Side-chain swaps in a minibinder against TonB

The target was TonB from Betaproteobacteria, possibly a single domain of this energy transducer, which powers transport across the outer membrane. The site combined a helix with neighbouring strands, offering hydrophobic side chains flanked by arginines.

Target sequence: MAPDTSAIDPAGLRQYHFALGRAASRFRVYPPQAREAGWQGRVTLRLAMVAGGIPRDLILRVSSGHPALDQAAQEMLRQAIDHTPVPETLRGQPFIIDLAIDFDLTDPAPTPPR

Starting binder, 90 residues: HNLSEKELEKIVDGLENVFYEFYKEEGKKPSQKTIAKALEIASKIRSQEIQMIVLEKIYDLYENGVKSLEALKEFFKKLRKELKEKLRSQ

The two are predicted to dock like this:
Amino acid sequence: MAPDTSAIDPAGLRQYHFALGRAASRFRVYPPQAREAGWQGRVTLRLAMVAGGIPRDLILRVSSGHPALDQAAQEMLRQAIDHTPVPETLRGQPFIIDLAIDFDLTDPAPTPPR
Amino acid sequence: HNLSEKELEKIVDGLENVFYEFYKEEGKKPSQKTIAKALEIASKIRSQEIQMIVLEKIYDLYENGVKSLEALKEFFKKLRKELKEKLRSQ
Repeated sequence: MAPDTSAIDPAGLRQYHFALGRAASRFRVYPPQAREAGWQGRVTLRLAMVAGGIPRDLILRVSSGHPALDQAAQEMLRQAIDHTPVPETLRGQPFIIDLAIDFDLTDPAPTPPR
Repeated sequence: HNLSEKELEKIVDGLENVFYEFYKEEGKKPSQKTIAKALEIASKIRSQEIQMIVLEKIYDLYENGVKSLEALKEFFKKLRKELKEKLRSQ
């Protein structure tokens, strides 16, 4: 084994990516004012992990066009990160994950997290 | 929430091009940069079920690598067939 700066474990990244998506769904909060205003959209966020294993950058890649939805998506992902352990094989490794969060008024109202 | 077949084909074409270009430039093991580009494309898929299928396939390529251009073309041929069947079932 000869790991270098590009030796990311694909299976670990897959596991983390899907775990983050599930966690973000649990922390979904449709801002009440946005729902009342009829605002919908998709927010694409990038998690850029630097060496050291602590997320440093949560980058808004594509705005929904509504700051309230963008901010809600960032909070959802931040909560997901806080509640999703980084797999041991990824700790200290730099990596990138993109996640999309949809706000759609035709979806069932989400259950708030406990 | 209906992803059209035309929209889906455009997305898969973009994804195939990402892996085609990496193979020409970087060899048979996808780099983290290549995977990041692929994940960005997948993040734009409006159907959650289709997005999950595509993500699984991206990670299959990441984990297994690409054996040849012919294998890559066959991989994406099968993916297009699977996605069209899933799209029609939604």

Nothing was measured in a lab: every structure was predicted, and each effect was judged from the computed interface.

Initially, the binder's third helix laid M52, L55 and Y59 against target H17 and F18, while binder E56, D60 and E63 formed salt bridges with target R14. Its second helix reached target I96 and R42. Each trial altered the best binder so far, called the reference, and swaps were kept only where stated.

Trial 1 swapped S to E at position 43 and Q to E at position 51, and scored below the reference. Binder S43, in the second helix, had made a backbone hydrogen bond to target R42, which Q51 in the third helix only grazed. The variant could not be placed reliably, leaving the responsible swap unclear.

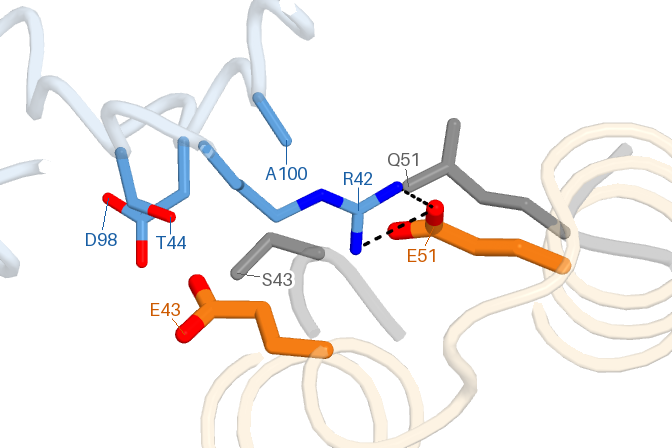
S to E at 43 and Q to E at 51 near target R42, with old side chains gray, new ones orange and target residues blue. Only one of the repeated predictions is pictured each time, with dashes for its possible hydrogen bonds; the text counts only contacts that most of the models share.

Trial 2, I to Y at position 45, was predicted to be severely damaging. This loop residue had hydrogen-bonded through its backbone to target R42, and no dependable complex emerged with tyrosine. The larger ring may have distorted the loop.

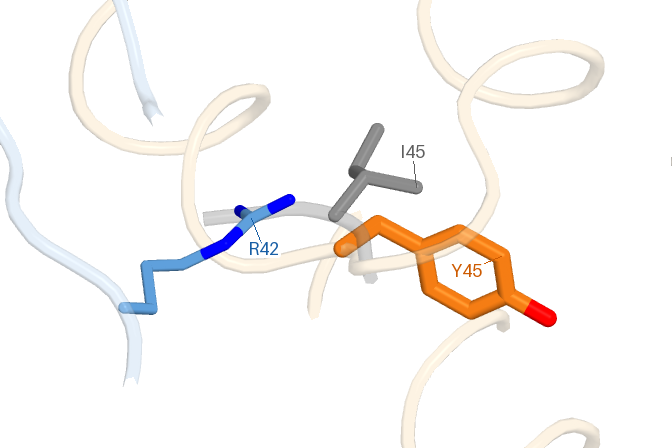
I to Y at 45, overlaid on the earlier pose near target R42.

Trial 3, K to E at position 44, was predicted to be tolerated, scoring level with the reference. Both side chains, at the end of the second helix, merely brushed target R42, which probably explains why reversing the charge mattered little.

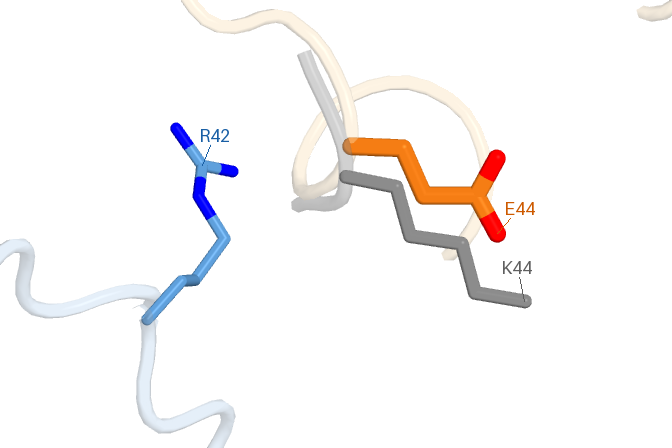
K to E at 44 beside target R42.

Trial 4 combined A to L at position 36 with Q to E at position 51, and scored about the same as the reference. Leucine, in the second helix, rested against target I96 as alanine had. Binder E51 gained a salt bridge to target R42 while binder E40 lost one to target R46, so the changes may have cancelled.

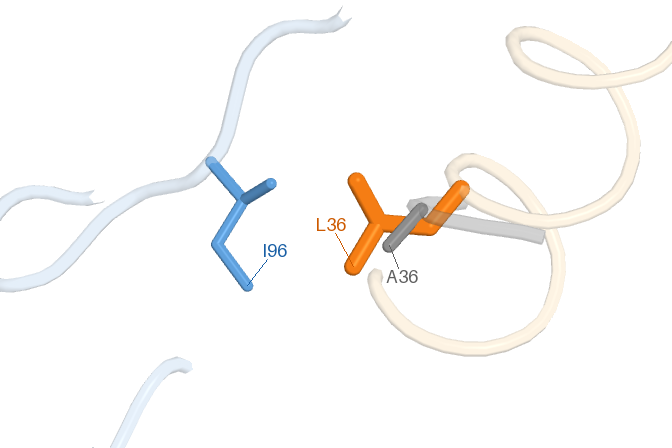
A to L at 36 beside target I96.

Trial 5, K to E at position 6, was predicted to be neutral. Neither residue at this first-helix position touched the target consistently. A backbone hydrogen bond appeared between binder Y59 and target R14, without evident benefit.

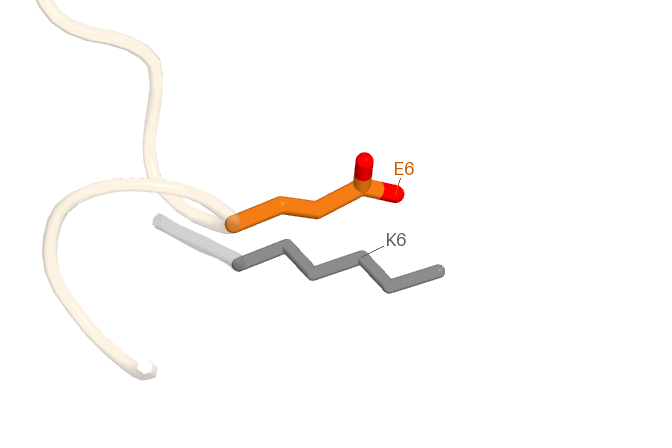
K to E at 6, with no target residue close enough to draw.

Trial 6, Y to R at position 62, scored far below the reference. The third-helix tyrosine had leaned on target P10, and with arginine the binder had no convincing placement. A positive charge may be unwelcome so near target R14 and the binder carboxylates holding it.

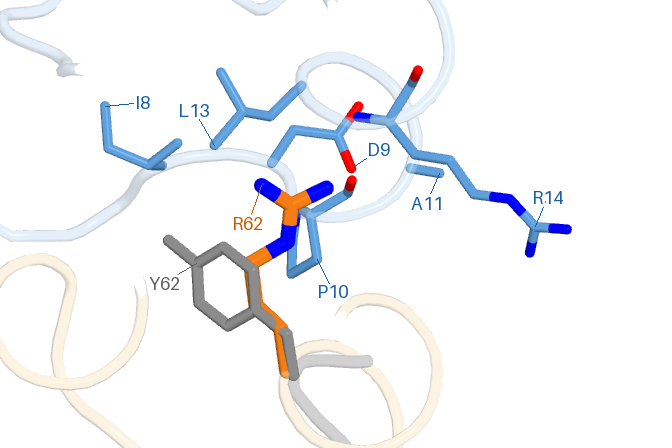
Y to R at 62, overlaid on the earlier pose near target P10 and R14.

Trial 7 paired M to Q at position 52 with E to D at position 63, and was predicted to be highly damaging. Binder M52 had contacted target F18, while E63 had lain against target P10 and A11 and paired with R14. The binding arrangement became uncertain. Either a polar amide beside the aromatic ring or a shorter reach to the arginine could have been responsible.

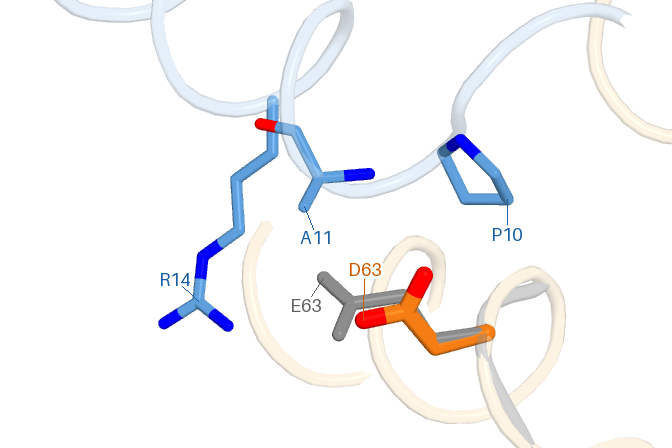
E to D at 63, overlaid on the earlier pose near target P10, A11 and R14.

Trial 8, L to A at position 39 with Y to H at position 62, scored far below the reference. Binder L39 had met target H17 from the second helix, and Y62 had met target P10. No reliable complex was predicted. Both swaps reduced hydrophobic surface, but their effects could not be separated.

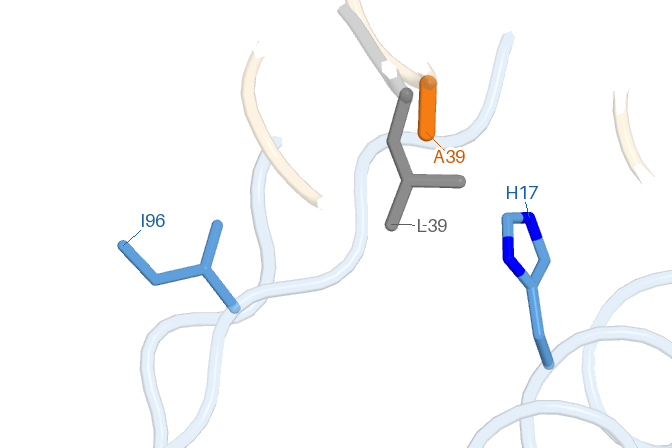
L to A at 39, overlaid on the earlier pose near target H17 and I96.

Trial 9, N to D at position 17 with Y to A at position 62, scored above the reference, and both swaps were kept. Binder position 17, in the first helix, had no lasting target contact before or after. Alanine still touched target P10, so that contact did not need a ring, and binder Q32 gained contact with target F95. A smaller residue may have let the binder settle better, though neither swap was tested alone.

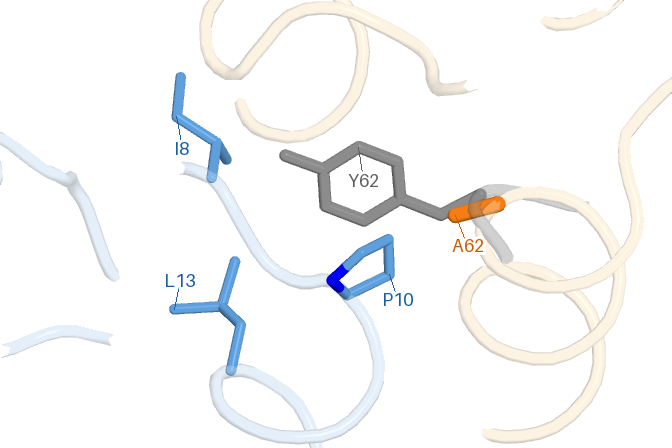
Y to A at 62 near target I8, P10 and L13.

Trial 10 swapped Q to Y at position 48 and Q to E at position 51. It was predicted to be advantageous and became the reference. In the loop before the third helix, Q48 had only skimmed target D102, whereas tyrosine lay against T111, P112 and R114 in the target's tail. Binder E51 formed salt bridges with target R42 and R114, and binder M52 and L55 also met R114.

These gains came despite binder R46 approaching the like-charged target R42, binder E40 losing its bridge to target R46, and binder L55 leaving target H17. Since E51 had brought no net gain in trial 4, the ring and the carboxylate may have cooperated to hold the tail.

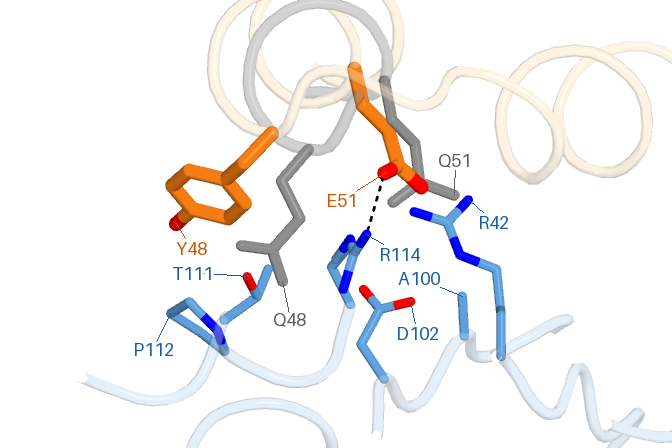
Q to Y at 48 and Q to E at 51 near target R42, T111, P112 and R114.

Trial 11, A to L at position 36, scored above the reference and was carried forward. Alanine by then hardly reached target I96 and D98, and leucine restored hydrophobic contact with I96. That apparently outweighed losing binder E40's salt bridge to target R61 and binder I45's hydrogen bond to target R42. In trial 4, alanine had already been against I96, perhaps leaving leucine less to add.

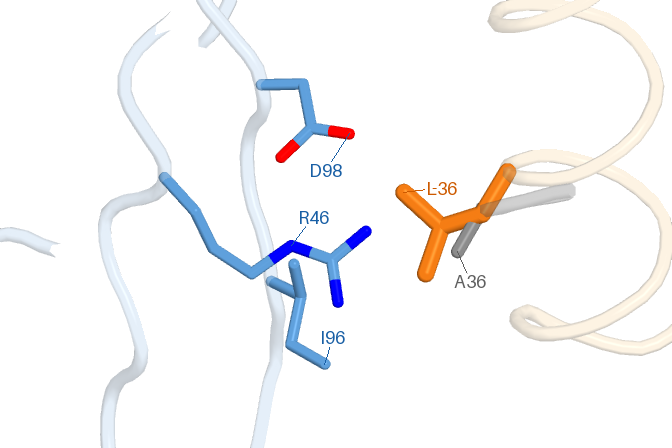
A to L at 36 near target R46, I96 and D98.

Trial 12, Q to E at position 32 with L to H at position 55, was predicted to be severely damaging. Binder Q32, in the second helix, had touched target F95 and hydrogen-bonded to the I96 backbone, while L55 had nestled against target F18 and R114. The variant found no trustworthy position. Glutamate lacks glutamine's hydrogen-bond donor and histidine is more polar than leucine, so either could have hurt.

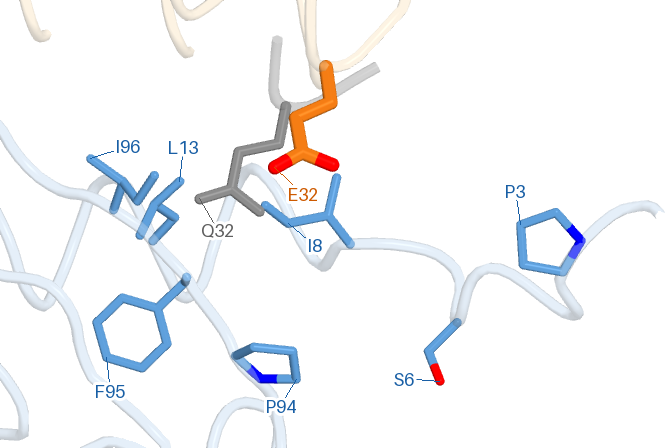
Q to E at 32 near target P94, F95 and I96.

Trial 13 swapped L to Y at both positions 36 and 39, and scored far below the reference. The leucines had contacted target I96 and, faintly, H17, respectively. Both tyrosines hydrogen-bonded to the target I96 backbone, with Y36 against target F95 and I96 and Y39 against target D98. However, the binder shifted, its Q32 lost target F95 and I96, and its Y48 left target T111. The rings seem to have displaced more useful contacts.

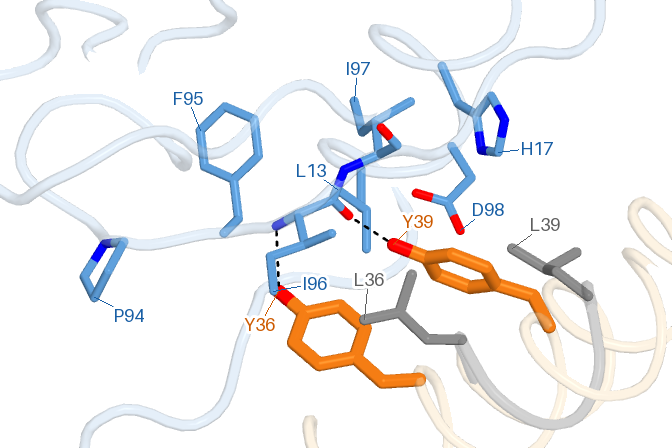
L to Y at 36 and 39 near target H17, F95, I96 and D98.

Trial 14, E to D at position 40 with E to W at position 63, was predicted to be strongly damaging. Binder E40 had only marginal contact with target R61, whereas E63 had engaged target P10, A11 and R14. The complex could not be modelled with confidence. Trading a salt bridge for a bulky indole was the likelier cause, though it was not isolated.

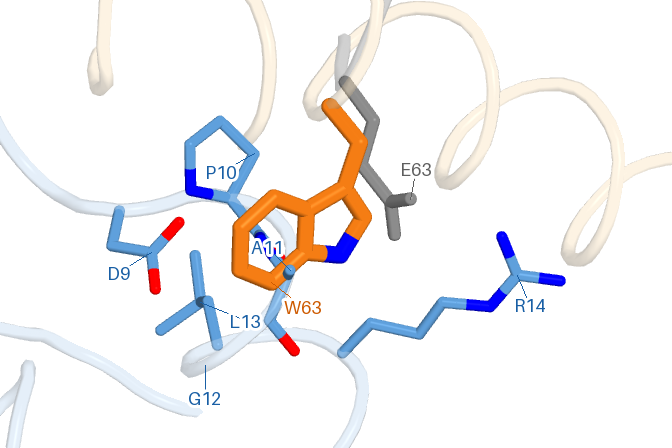
E to W at 63, overlaid on the earlier pose near target P10, A11 and R14.

Trial 15 combined D to W at position 60 with A to K at position 62, and scored far below the reference. Binder D60 had paired with target R14, and A62 had lightly touched target P10. No clear binding mode remained. Removing an acid and adding a base plausibly both made this patch less hospitable to the arginine.

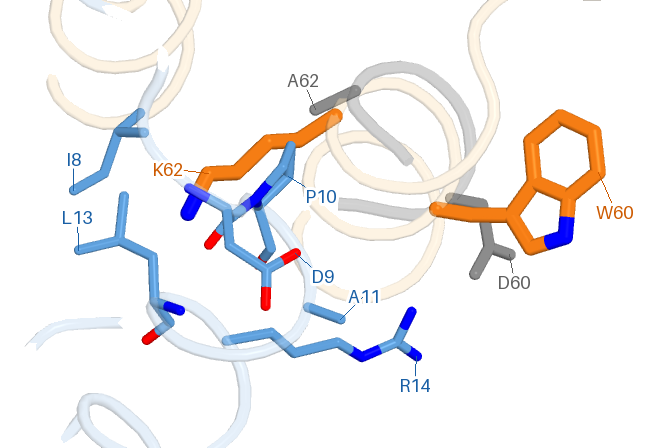
D to W at 60 and A to K at 62, overlaid on the earlier pose near target P10 and R14.

Trial 16, D to N at position 17 with E to Y at position 51, was predicted to be very damaging. Binder position 17 stayed out of the interface. Tyrosine made no stable contact where glutamate had bridged target R42 and R114, and binder L55 also lost R114. Those losses probably drove the result, even though binder E40 regained salt bridges to target R46 and R61.

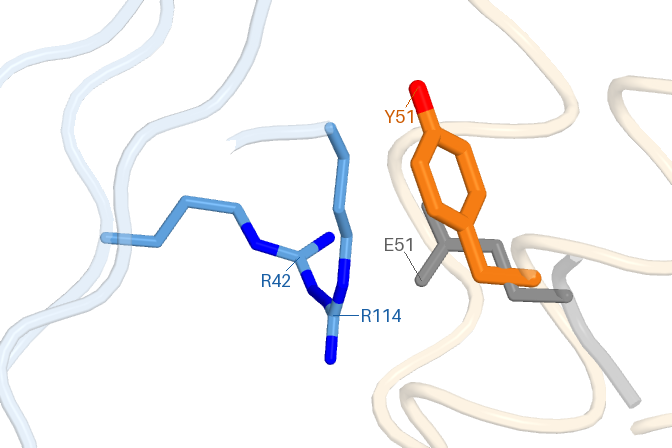
E to Y at 51 near target R42 and R114.

Trial 17, M to W at position 52, scored far below the reference. Methionine had sat against target F18 and R114. Tryptophan reached more widely, to target H17, F18, G21, L99, P112 and P113, but target R114 lost its close fit with binder positions 48, 51 and 52. The indole probably crowded the arginine out of place.

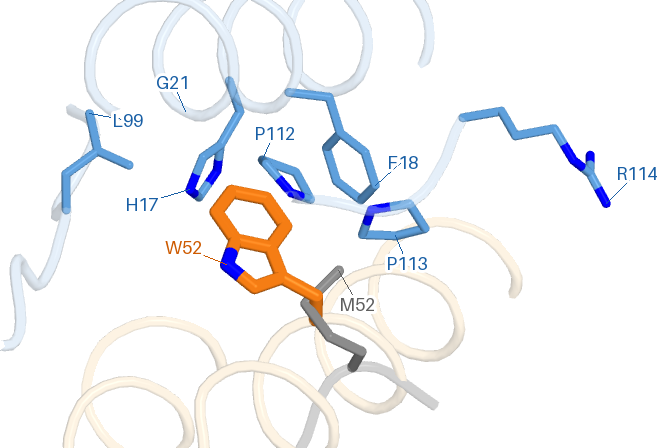
M to W at 52 near target H17, F18, P112 and R114.

Trial 18, Q to W at position 32 with Y to E at position 48, was predicted to be heavily damaging. Tryptophan kept contact with target F95 and added T5, I8 and L13, but gave up the hydrogen bond to the I96 backbone. Glutamate lost tyrosine's hold on the tail and sat near the likewise negative target D102. The binder moved, separating its L36 from target I96 and its E51 from target R114. Either swap could have caused this.

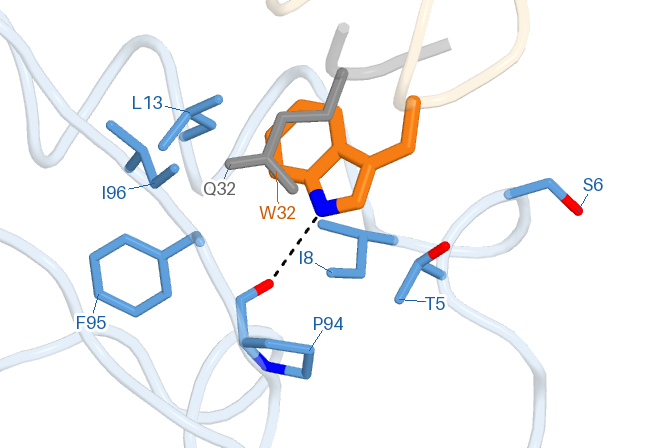
Q to W at 32 near target T5, I8, L13 and F95.

The best design came from trial 11 and scored far above the start, with a confidently predicted interface. It carried D17, L36, Y48, E51 and A62.

Final sequence: HNLSEKELEKIVDGLEDVFYEFYKEEGKKPSQKTILKALEIASKIRSYEIEMIVLEKIYDLAENGVKSLEALKEFFKKLRKELKEKLRSQ

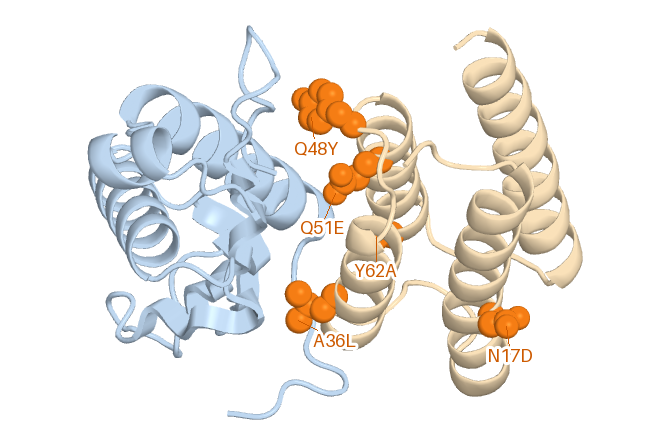
The final complex, with the target pale blue, the binder pale orange and side chains changed from the start as orange spheres.

Along the target helix, the predictions favored acidic binder residues at 56, 60 and 63 around target R14, binder Y59 against target L13, H17 and F18, and the flexible hydrophobic M52 and L55 between target F18 and R114. At the tail, they favored an aromatic at binder position 48 together with glutamate at 51 to bridge target R42 and R114. Along the strands, they favored binder Q32 bonding to the target I96 backbone, L36 against that residue's side chain, and binder S43 and I45 left intact near target R42. Many of these preferences rested on paired swaps or on contacts alone.

The predictions disfavored positive charge at binder position 62, where alanine sufficed, and large aromatics at 45, at 52, or at 36 and 39 together. Extra contacts did not pay when they came at the expense of the hold on target R114 or I96.